The target is a UrcA family protein from Lichenibacterium ramalinae.

Target sequence: MALAAAPVAVQPANATPALSANDRRLVDLADAYEALDRRCNEHTAAHRYDHTSETDDEFDVLTTGFGPLEEECAVTPADSLVGVIAKARLCLSPTARGCADNEHAFSIADDLCRLQAMGGLHV

Starting nanobody, numbered sequentially along the chain: EVKLVESGGGLVQPGGSLRLSCAASGSDLFLDFMGWYRQTPGKQRDLVADISLGGITDYGDSVKGRFTISRDNTKNTVYLQMNSLKPEDTAVYYCYGLLGRRFRYWGQGTQVTVSS

This is the structural model for those sequences.
């Protein structure tokens, strides 16, 4: 039974703030991206010695899942470095090799500039 | 986009040799894996040999000891030396490439026929 919304909590002094909805979403997107990458790698390993049209089609369906994750990640603003790091996890993924688009780099740069202007970075 | 271009197939007598080449074009990135699969009509594509970017090789059981895969990363090209060819090696040989665990590429295939 999945339950309870997190209660409104009084946090102790110097406690790490809870993640914003945006940052939580960005972490979830990065987790899903890495999970999909793992599924693709497992599929490749399971069918390394032979290929059929059916198993090739299965792989093609799996790989369609990357685009939507990439698109949502790029348009979701990060509210802290936690969110920025989540975007960087997609950029550093082995699955991102072969993608020639700089969209995530621009998204990260926009976040950092906005966070600096709002006083959210301690550099 | 990435294209794989095979060459070197043909007709050869049993015991003969052939060398297949496959060049990847359309990307500056080296493919993480390159290799060959082979197929006879109505059957699946079976691994002949593959090689990683780091030089780790694997072979199908039926070709081990007779075939050698190698890779020239400066040309983004993979080679298959096929020695001691047998009639059962007759098939269409497809070049295969994998980039980023996500992007798979197949060549159009080259026919190898081993017949007396």
């Amino acid at each position: 039974m999945a339950l309870a919304a997190a209660p409104v909590a009084v946090q102790p002094a110097n406690a790490t703030p809870a993640l914003s909805a945006n940052d939580r979403r960005l972490v979830d997107l990065a987790d899903a991206y890495e999970a999909l990458d793992r599924r693709c790698n497992e599929h490749t390993a399971a069918h390394r010695y032979d290929h059929t049209s059916e198993t090739d089609d299965e792989f093609d369906v799996l790989t369609t899942g990357f685009g939507p994750l990439e698109e949502e990640c790029a348009v979701t603003p990060a509210d802290s470095l936690v969110g920025v790091i989540a975007k960087a996890r997609l950029c550093l993924s082995p699955t991102a090799r072969g993608c020639a688009d700089n969209e995530h780099a621009f998204s990260i740069a926009d976040d950092l500039c906005r966070l600096q202007a709002m006083g959210g970075l301690h550099v | 986009e990435v294209k794989l271009v095979e060459s070197g197939g043909g007709l050869v007598q049993p015991g003969g040799s052939l060398r297949l080449s496959c060049a990847a074009s359309g990307s500056d990135l080296f493919l993480d894996f390159m290799g060959w699969y082979r197929q006879t009509p109505g059957k699946q594509r079976d691994l002949v040999a593959d090689i990683s970017l780091g030089g780790i090789t694997d072979y199908g059981d039926s070709v081990k000891g007779r075939f050698t895969i190698s890779r020239d990363n400066t040309k983004n090209t993979v080679y298959l030396q096929m020695n001691s060819l047998k009639p059962e090696d007759t098939a269409v040989y497809y070049c295969y490439g994998l980039l980023g665990r996500r992007f798979r590429y197949w060549g159009q295939g080259t026919q190898v026929t081993v017949s007396s």

All structures and binding effects described here are computed, not measured in a laboratory.

What happens when the binder receives p.Asp32Glu, p.Asp50Asn and p.Gly100Leu?

Result: It is predicted to bind far more weakly, with no reliable pose. Originally, Asp32 and Asp50 form salt bridges with target Arg97 and Arg48, and the Gly100 backbone hydrogen-bonds to target Thr95. Lost charge or added bulk could each be responsible.

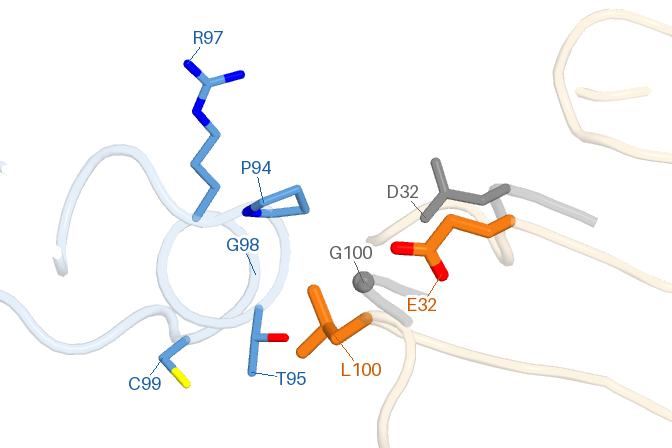
Binder p.Gly100Leu and p.Asp32Glu near target Thr95 and Arg97, with old side chains gray, new ones orange and target residues blue. The close-ups each come from a single predicted structure, whose polar contacts are dashed; some don't hold up in repeat predictions, and the text doesn't count them.

How does the starting design respond to p.Asp58Glu, p.Leu99Val and p.Gly100Glu?

Result: The modelled interface deteriorates sharply, leaving the binder's placement uncertain. Its CDR2 residue Asp58 normally engages target Arg48 and Tyr49, while Leu99 in CDR3 rests against target Arg97 and Gly98. With Gly100 also changed, no single cause emerges.

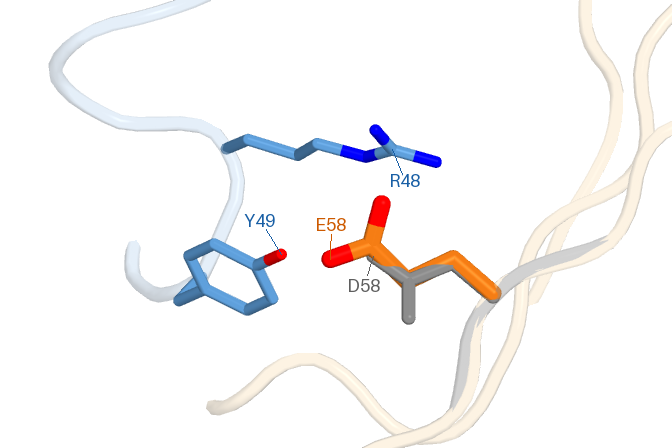
Binder p.Asp58Glu near target Arg48 and Tyr49, overlaid on the earlier pose.

What does p.Phe103Gly do alone?

Result: It is predicted to be very harmful, and no dependable complex emerges. The binder's Phe103 ring lies against target Gly98 and Cys99. Glycine removes that packing and probably loosens CDR3.

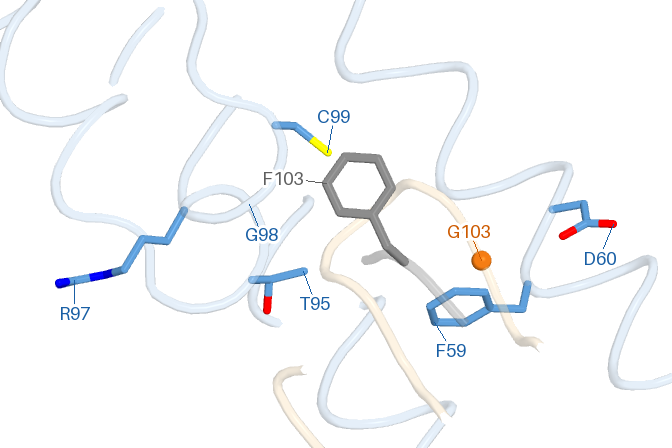
Binder p.Phe103Gly near target Gly98 and Cys99.

How do p.Phe30Trp, p.Tyr96Val and p.Gly100Ala fare together?

Result: They are predicted to be severely damaging, and the pose becomes unreliable. In the starting binder, the Phe30 backbone bonds to target Arg97, and Tyr96 only grazes target His51. Even alanine might crowd Gly100's approach to target Thr95, but that effect is not isolated.

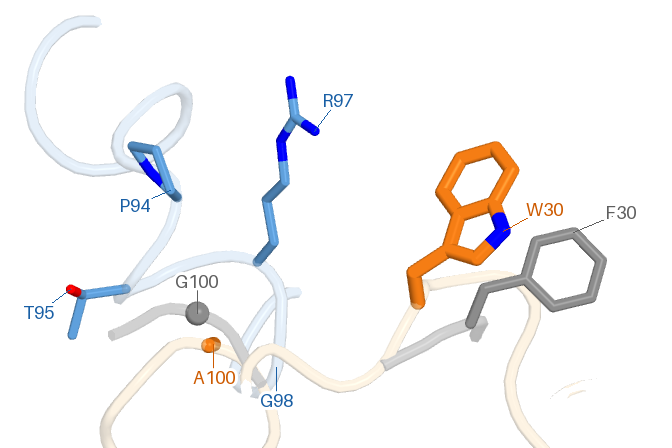
Binder p.Gly100Ala and p.Phe30Trp near target Thr95 and Arg97.

What follows from p.Phe30Ser, p.Phe103Gly and p.Arg104Gln?

Result: The variant is predicted to bind much more weakly, without a credible pose. Neutral glutamine cannot reproduce binder Arg104's salt bridges to target Asp56 and Asp60, although losing Phe103 may be explanation enough.

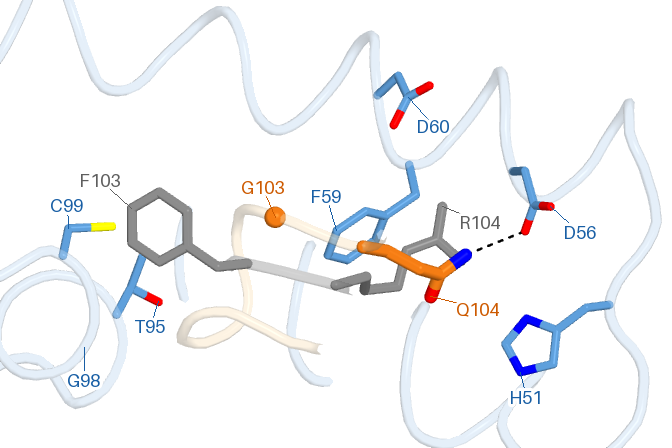
Binder p.Arg104Gln and p.Phe103Gly near target Asp56, Asp60 and Gly98.

And the combination of p.Leu29Ile, p.Arg102Tyr and p.Arg104Lys?

Result: The modelled interface deteriorates greatly, and no pose can be trusted. Binder Leu29 is peripheral, but Arg102 lies along target Thr63, Phe66 and Thr95 and pairs with Glu70. Tyrosine removes that charge, while lysine at 104 keeps its charge with less reach.

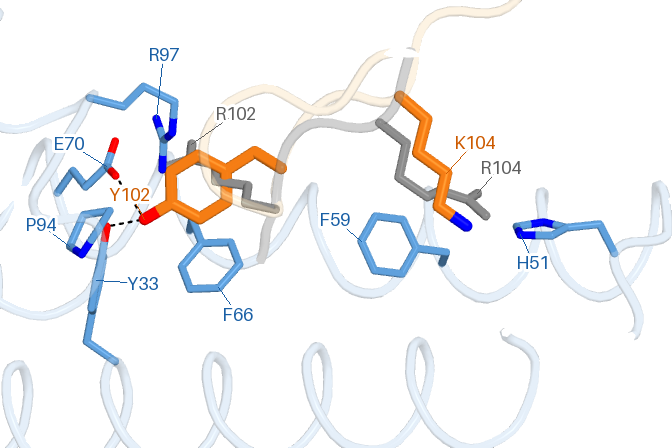
Binder p.Arg102Tyr and p.Arg104Lys near target Phe59, Phe66 and Glu70.

What about p.Asp32Glu, p.Leu99Pro and p.Arg102Tyr?

Result: This set is predicted to be highly damaging, with no settled binding position. Besides altering the binder's partners for target Arg97 and Glu70, it introduces a proline that could distort CDR3.

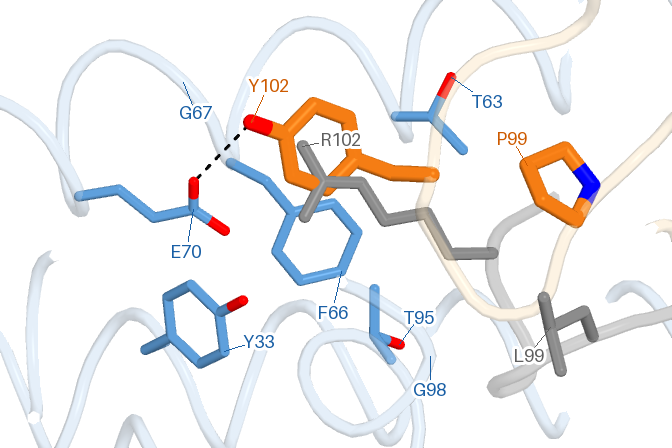
Binder p.Arg102Tyr and p.Leu99Pro near target Phe66, Glu70 and Gly98.

What is the effect of p.Arg102Tyr by itself?

Result: The binder is predicted to bind far more weakly, again lacking a trustworthy pose. Arginine offers a flexible stem for target Phe66 and a positive tip for Glu70, and a rigid, neutral ring apparently cannot substitute. This could also account for the previous two outcomes.

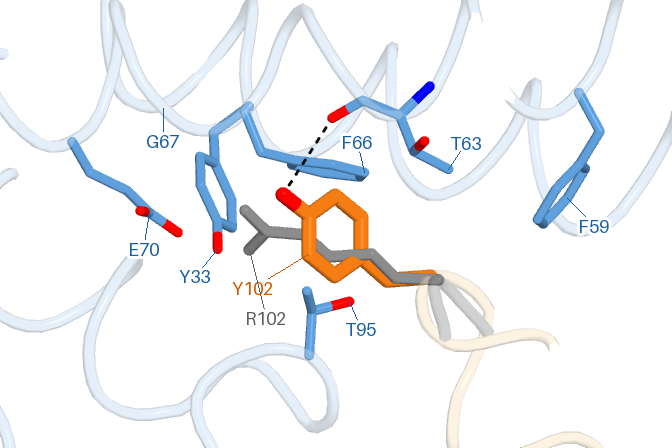
Binder p.Arg102Tyr near target Thr63, Phe66 and Glu70.

Where do p.Asp58Ile, p.Arg101Thr and p.Arg104Glu lead?

Result: The modelled interface deteriorates badly, and its geometry is unresolved. Binder Asp58 and Arg101 give up the charges that pair with target Arg48 and Asp37. Glutamate at 104 would also face target Asp56 and Asp60, a likely repulsion.

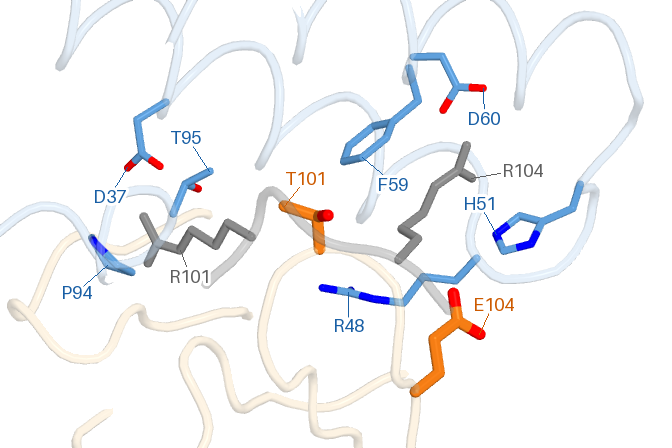
Binder p.Arg101Thr and p.Arg104Glu near target Asp37 and Asp60.

How does the binder take p.Leu99Trp?

Result: The replacement is predicted to be harmful. Tryptophan keeps leucine's contact with target Arg97 but loses Gly98. Binder Phe30 and Gly100 each lose a backbone hydrogen bond, and Phe103 leaves target Gly98, suggesting that the large ring displaces its neighbours.

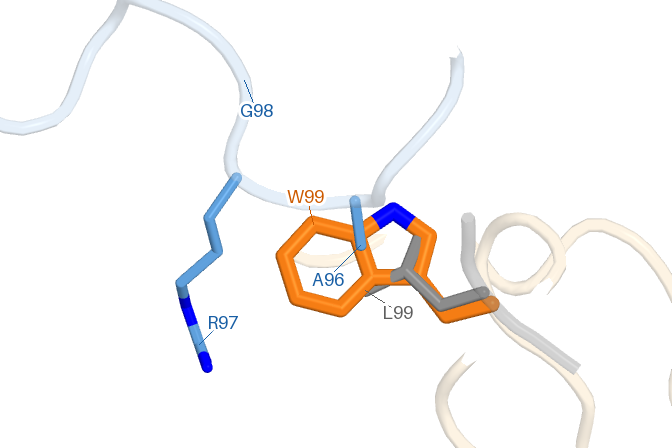
Binder p.Leu99Trp near target Arg97 and Gly98.

What about p.Leu99Phe at the same position?

Result: It is predicted to be tolerated, with no clear gain, so the starting design remains the best design so far. Phenylalanine touches both target Arg97 and Gly98, apparently fitting better than tryptophan. Binder Phe30 still loses its bond to target Arg97, and Asp58 its packing against target Tyr49.

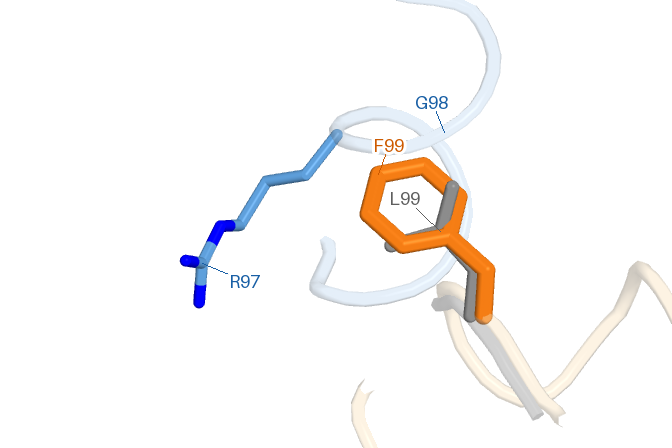
Binder p.Leu99Phe near target Arg97 and Gly98.

What comes of p.Asp32Asn, p.Gly100Pro and p.Arg104Lys?

Result: Together they are predicted to be very harmful, yielding no convincing pose. Proline restricts the binder backbone that meets target Thr95, but the lost charge at 32 and shorter side chain at 104 could also contribute.

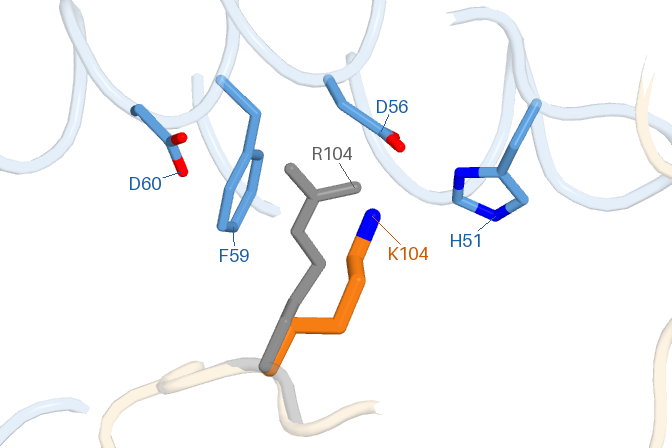
Binder p.Arg104Lys near target Asp56 and Asp60, overlaid on the earlier pose.

How do p.Gly100Phe, p.Phe103Gly and p.Arg104Ile perform?

Result: Far weaker binding is predicted, and the binder cannot be placed reliably. The variant adds bulk beside target Thr95, removes the charge facing target Asp56 and Asp60, and repeats the already damaging loss of binder Phe103.

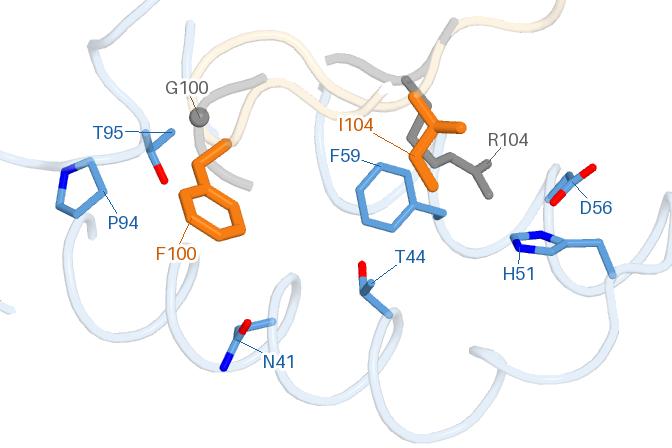
Binder p.Gly100Phe and p.Arg104Ile near target Asp56 and Thr95, overlaid on the earlier pose.

What happens with p.Asp32Arg, p.Arg101Ser and p.Phe103Thr?

Result: The modelled interface deteriorates steeply, with no dependable arrangement. The binder loses its salt bridge to target Asp37 and its ring against target Gly98, and brings a positive charge near target Arg97. These effects cannot be separated.

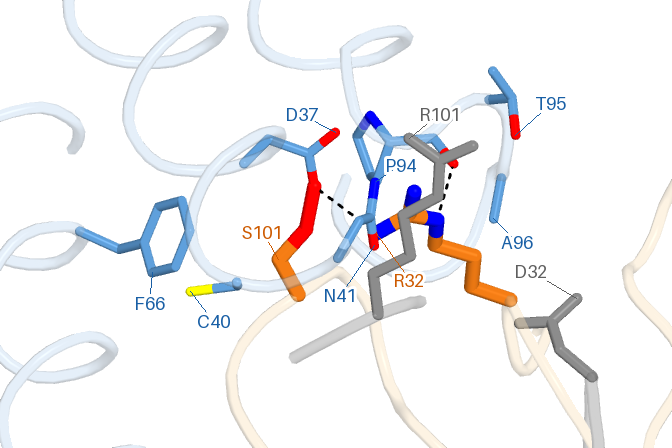
Binder p.Arg101Ser and p.Asp32Arg near target Asp37, Asn41 and Ala96.

What does p.Arg101Asn do on its own?

Result: It is predicted to be advantageous, and this variant becomes the best design so far. Arginine formed a salt bridge with target Asp37 and touched Asn41 and Pro94. Asparagine instead hydrogen-bonds to Asp37 and nestles against Asp37 and Asn41, so a compact polar group may suit this helix better.

Elsewhere, binder Arg104 gains a hydrogen bond to target Thr44 and loses one to the Asp56 backbone. Binder Leu99 leaves target Arg97, and Gly100 loses a bond to target Thr95.

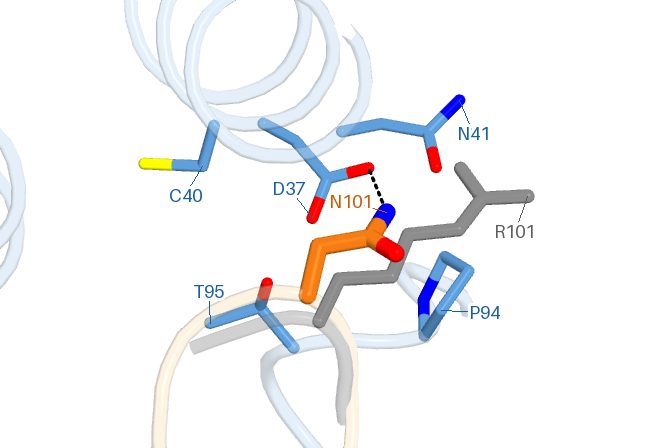
Binder p.Arg101Asn near target Asp37, Asn41 and Pro94.

Building on that design, what do p.Asp32Trp, p.Leu53Asp and p.Asn101His bring?

Result: The modelled interface improves, and all three replacements are carried forward. Binder His101 hydrogen-bonds to both target Asp37 and Asn41 and reaches Pro94. Trp32 gives up the salt bridge to target Arg97, and neither it nor Asp53 holds a lasting contact.

Binder Arg104 gains packing against target Asp56 and a salt bridge to Asp60, and Trp106 bonds to Asp56. Meanwhile, binder Phe30, Tyr37 and Asp58 lose hydrogen bonds to target Arg97, His51 and Tyr49, respectively. Histidine is a plausible source of the gain, but its share is not isolated.

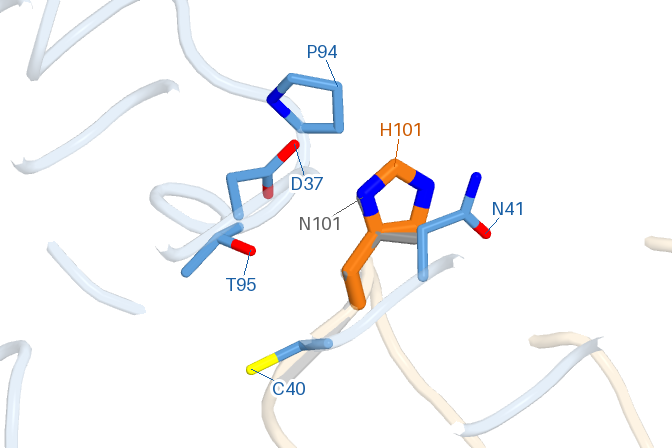
Binder p.Asn101His near target Asp37, Asn41 and Pro94.

How does the best design so far respond to p.Arg104Ile?

Result: It is predicted to bind much more weakly, and its pose becomes doubtful. Binder Arg104 lies against target Phe59 and bridges Asp56 and Asp60. Short, uncharged isoleucine cannot satisfy those acids, which probably explains the loss.

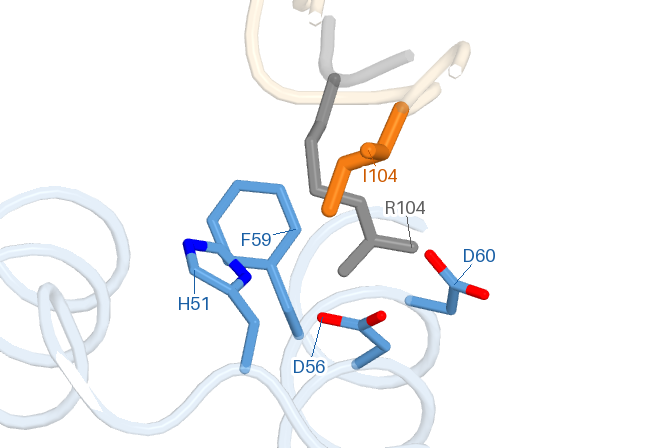
Binder p.Arg104Ile near target Asp56, Phe59 and Asp60.

What difference does p.Phe30Asp make?

Result: It is predicted to be harmless but no improvement, and is not kept. Neither residue at this CDR1 position maintains contact with the target, consistent with the unchanged outcome.

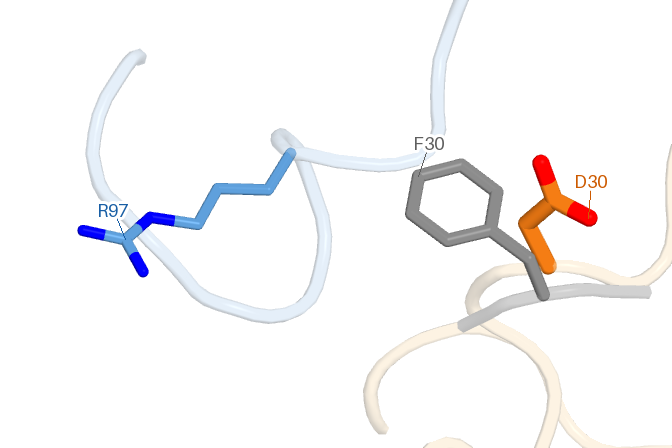
Binder p.Phe30Asp with target Arg97.

What is the effect of p.Asp50Glu?

Result: It is predicted to be strongly damaging, although the salt bridge to target Arg48 survives. Binder Leu47 loses its backbone bond to target Tyr49, and Trp106 its bond to target Asp56. New contacts from binder Tyr37, Leu99 and His101 to target His51, Gly98 and Cys40 do not compensate. The longer side chain may shift the binder, though the contacts only partly explain so large a loss.

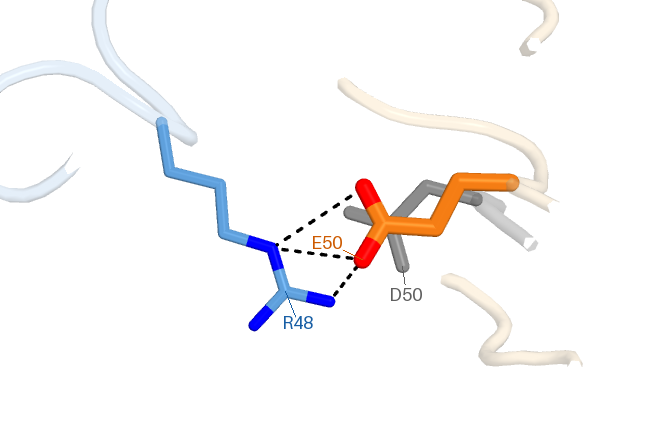
Binder p.Asp50Glu with target Arg48.

The best design overall carries p.Asp32Trp, p.Leu53Asp and p.Arg101His relative to the start. It is predicted to bind far more tightly, with moderate confidence in its modelled interface.

Final sequence: EVKLVESGGGLVQPGGSLRLSCAASGSDLFLWFMGWYRQTPGKQRDLVADISDGGITDYGDSVKGRFTISRDNTKNTVYLQMNSLKPEDTAVYYCYGLLGHRFRYWGQGTQVTVSS

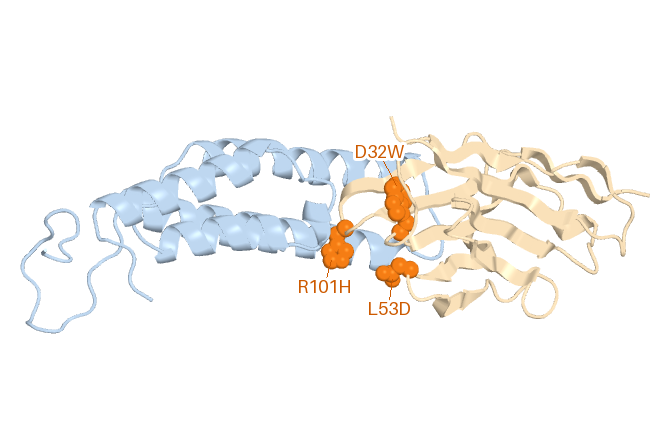
The final complex, with the target pale blue, the binder pale orange and side chains differing from the start as orange spheres.

For this target, the predictions favor arginine at binder positions 102 and 104, each combining packing with salt bridges: the former at target Phe66 and Glu70, the latter at Phe59, Asp56 and Asp60. At 101, they favor asparagine or histidine for hydrogen bonding to the target helix carrying Asp37 and Asn41. Position 99 accepts leucine or phenylalanine.

The target loop from Arg48 to His51 is held by binder framework residues Tyr37, Gln44, Arg45, Leu47 and Trp106, partly through backbone bonds. Binder Asp50 and Asp58 supply negative charge for target Arg48, and at 50 the shorter acid is preferred. Binder position 30 appears permissive in the final design, and the salt bridge from 32 dispensable.

The predictions argue against glutamate at 50, tryptophan at 99, tyrosine at 102, glycine at 103 and isoleucine at 104. They also favor keeping Gly100, though less conclusively, because it is only ever replaced alongside other residues.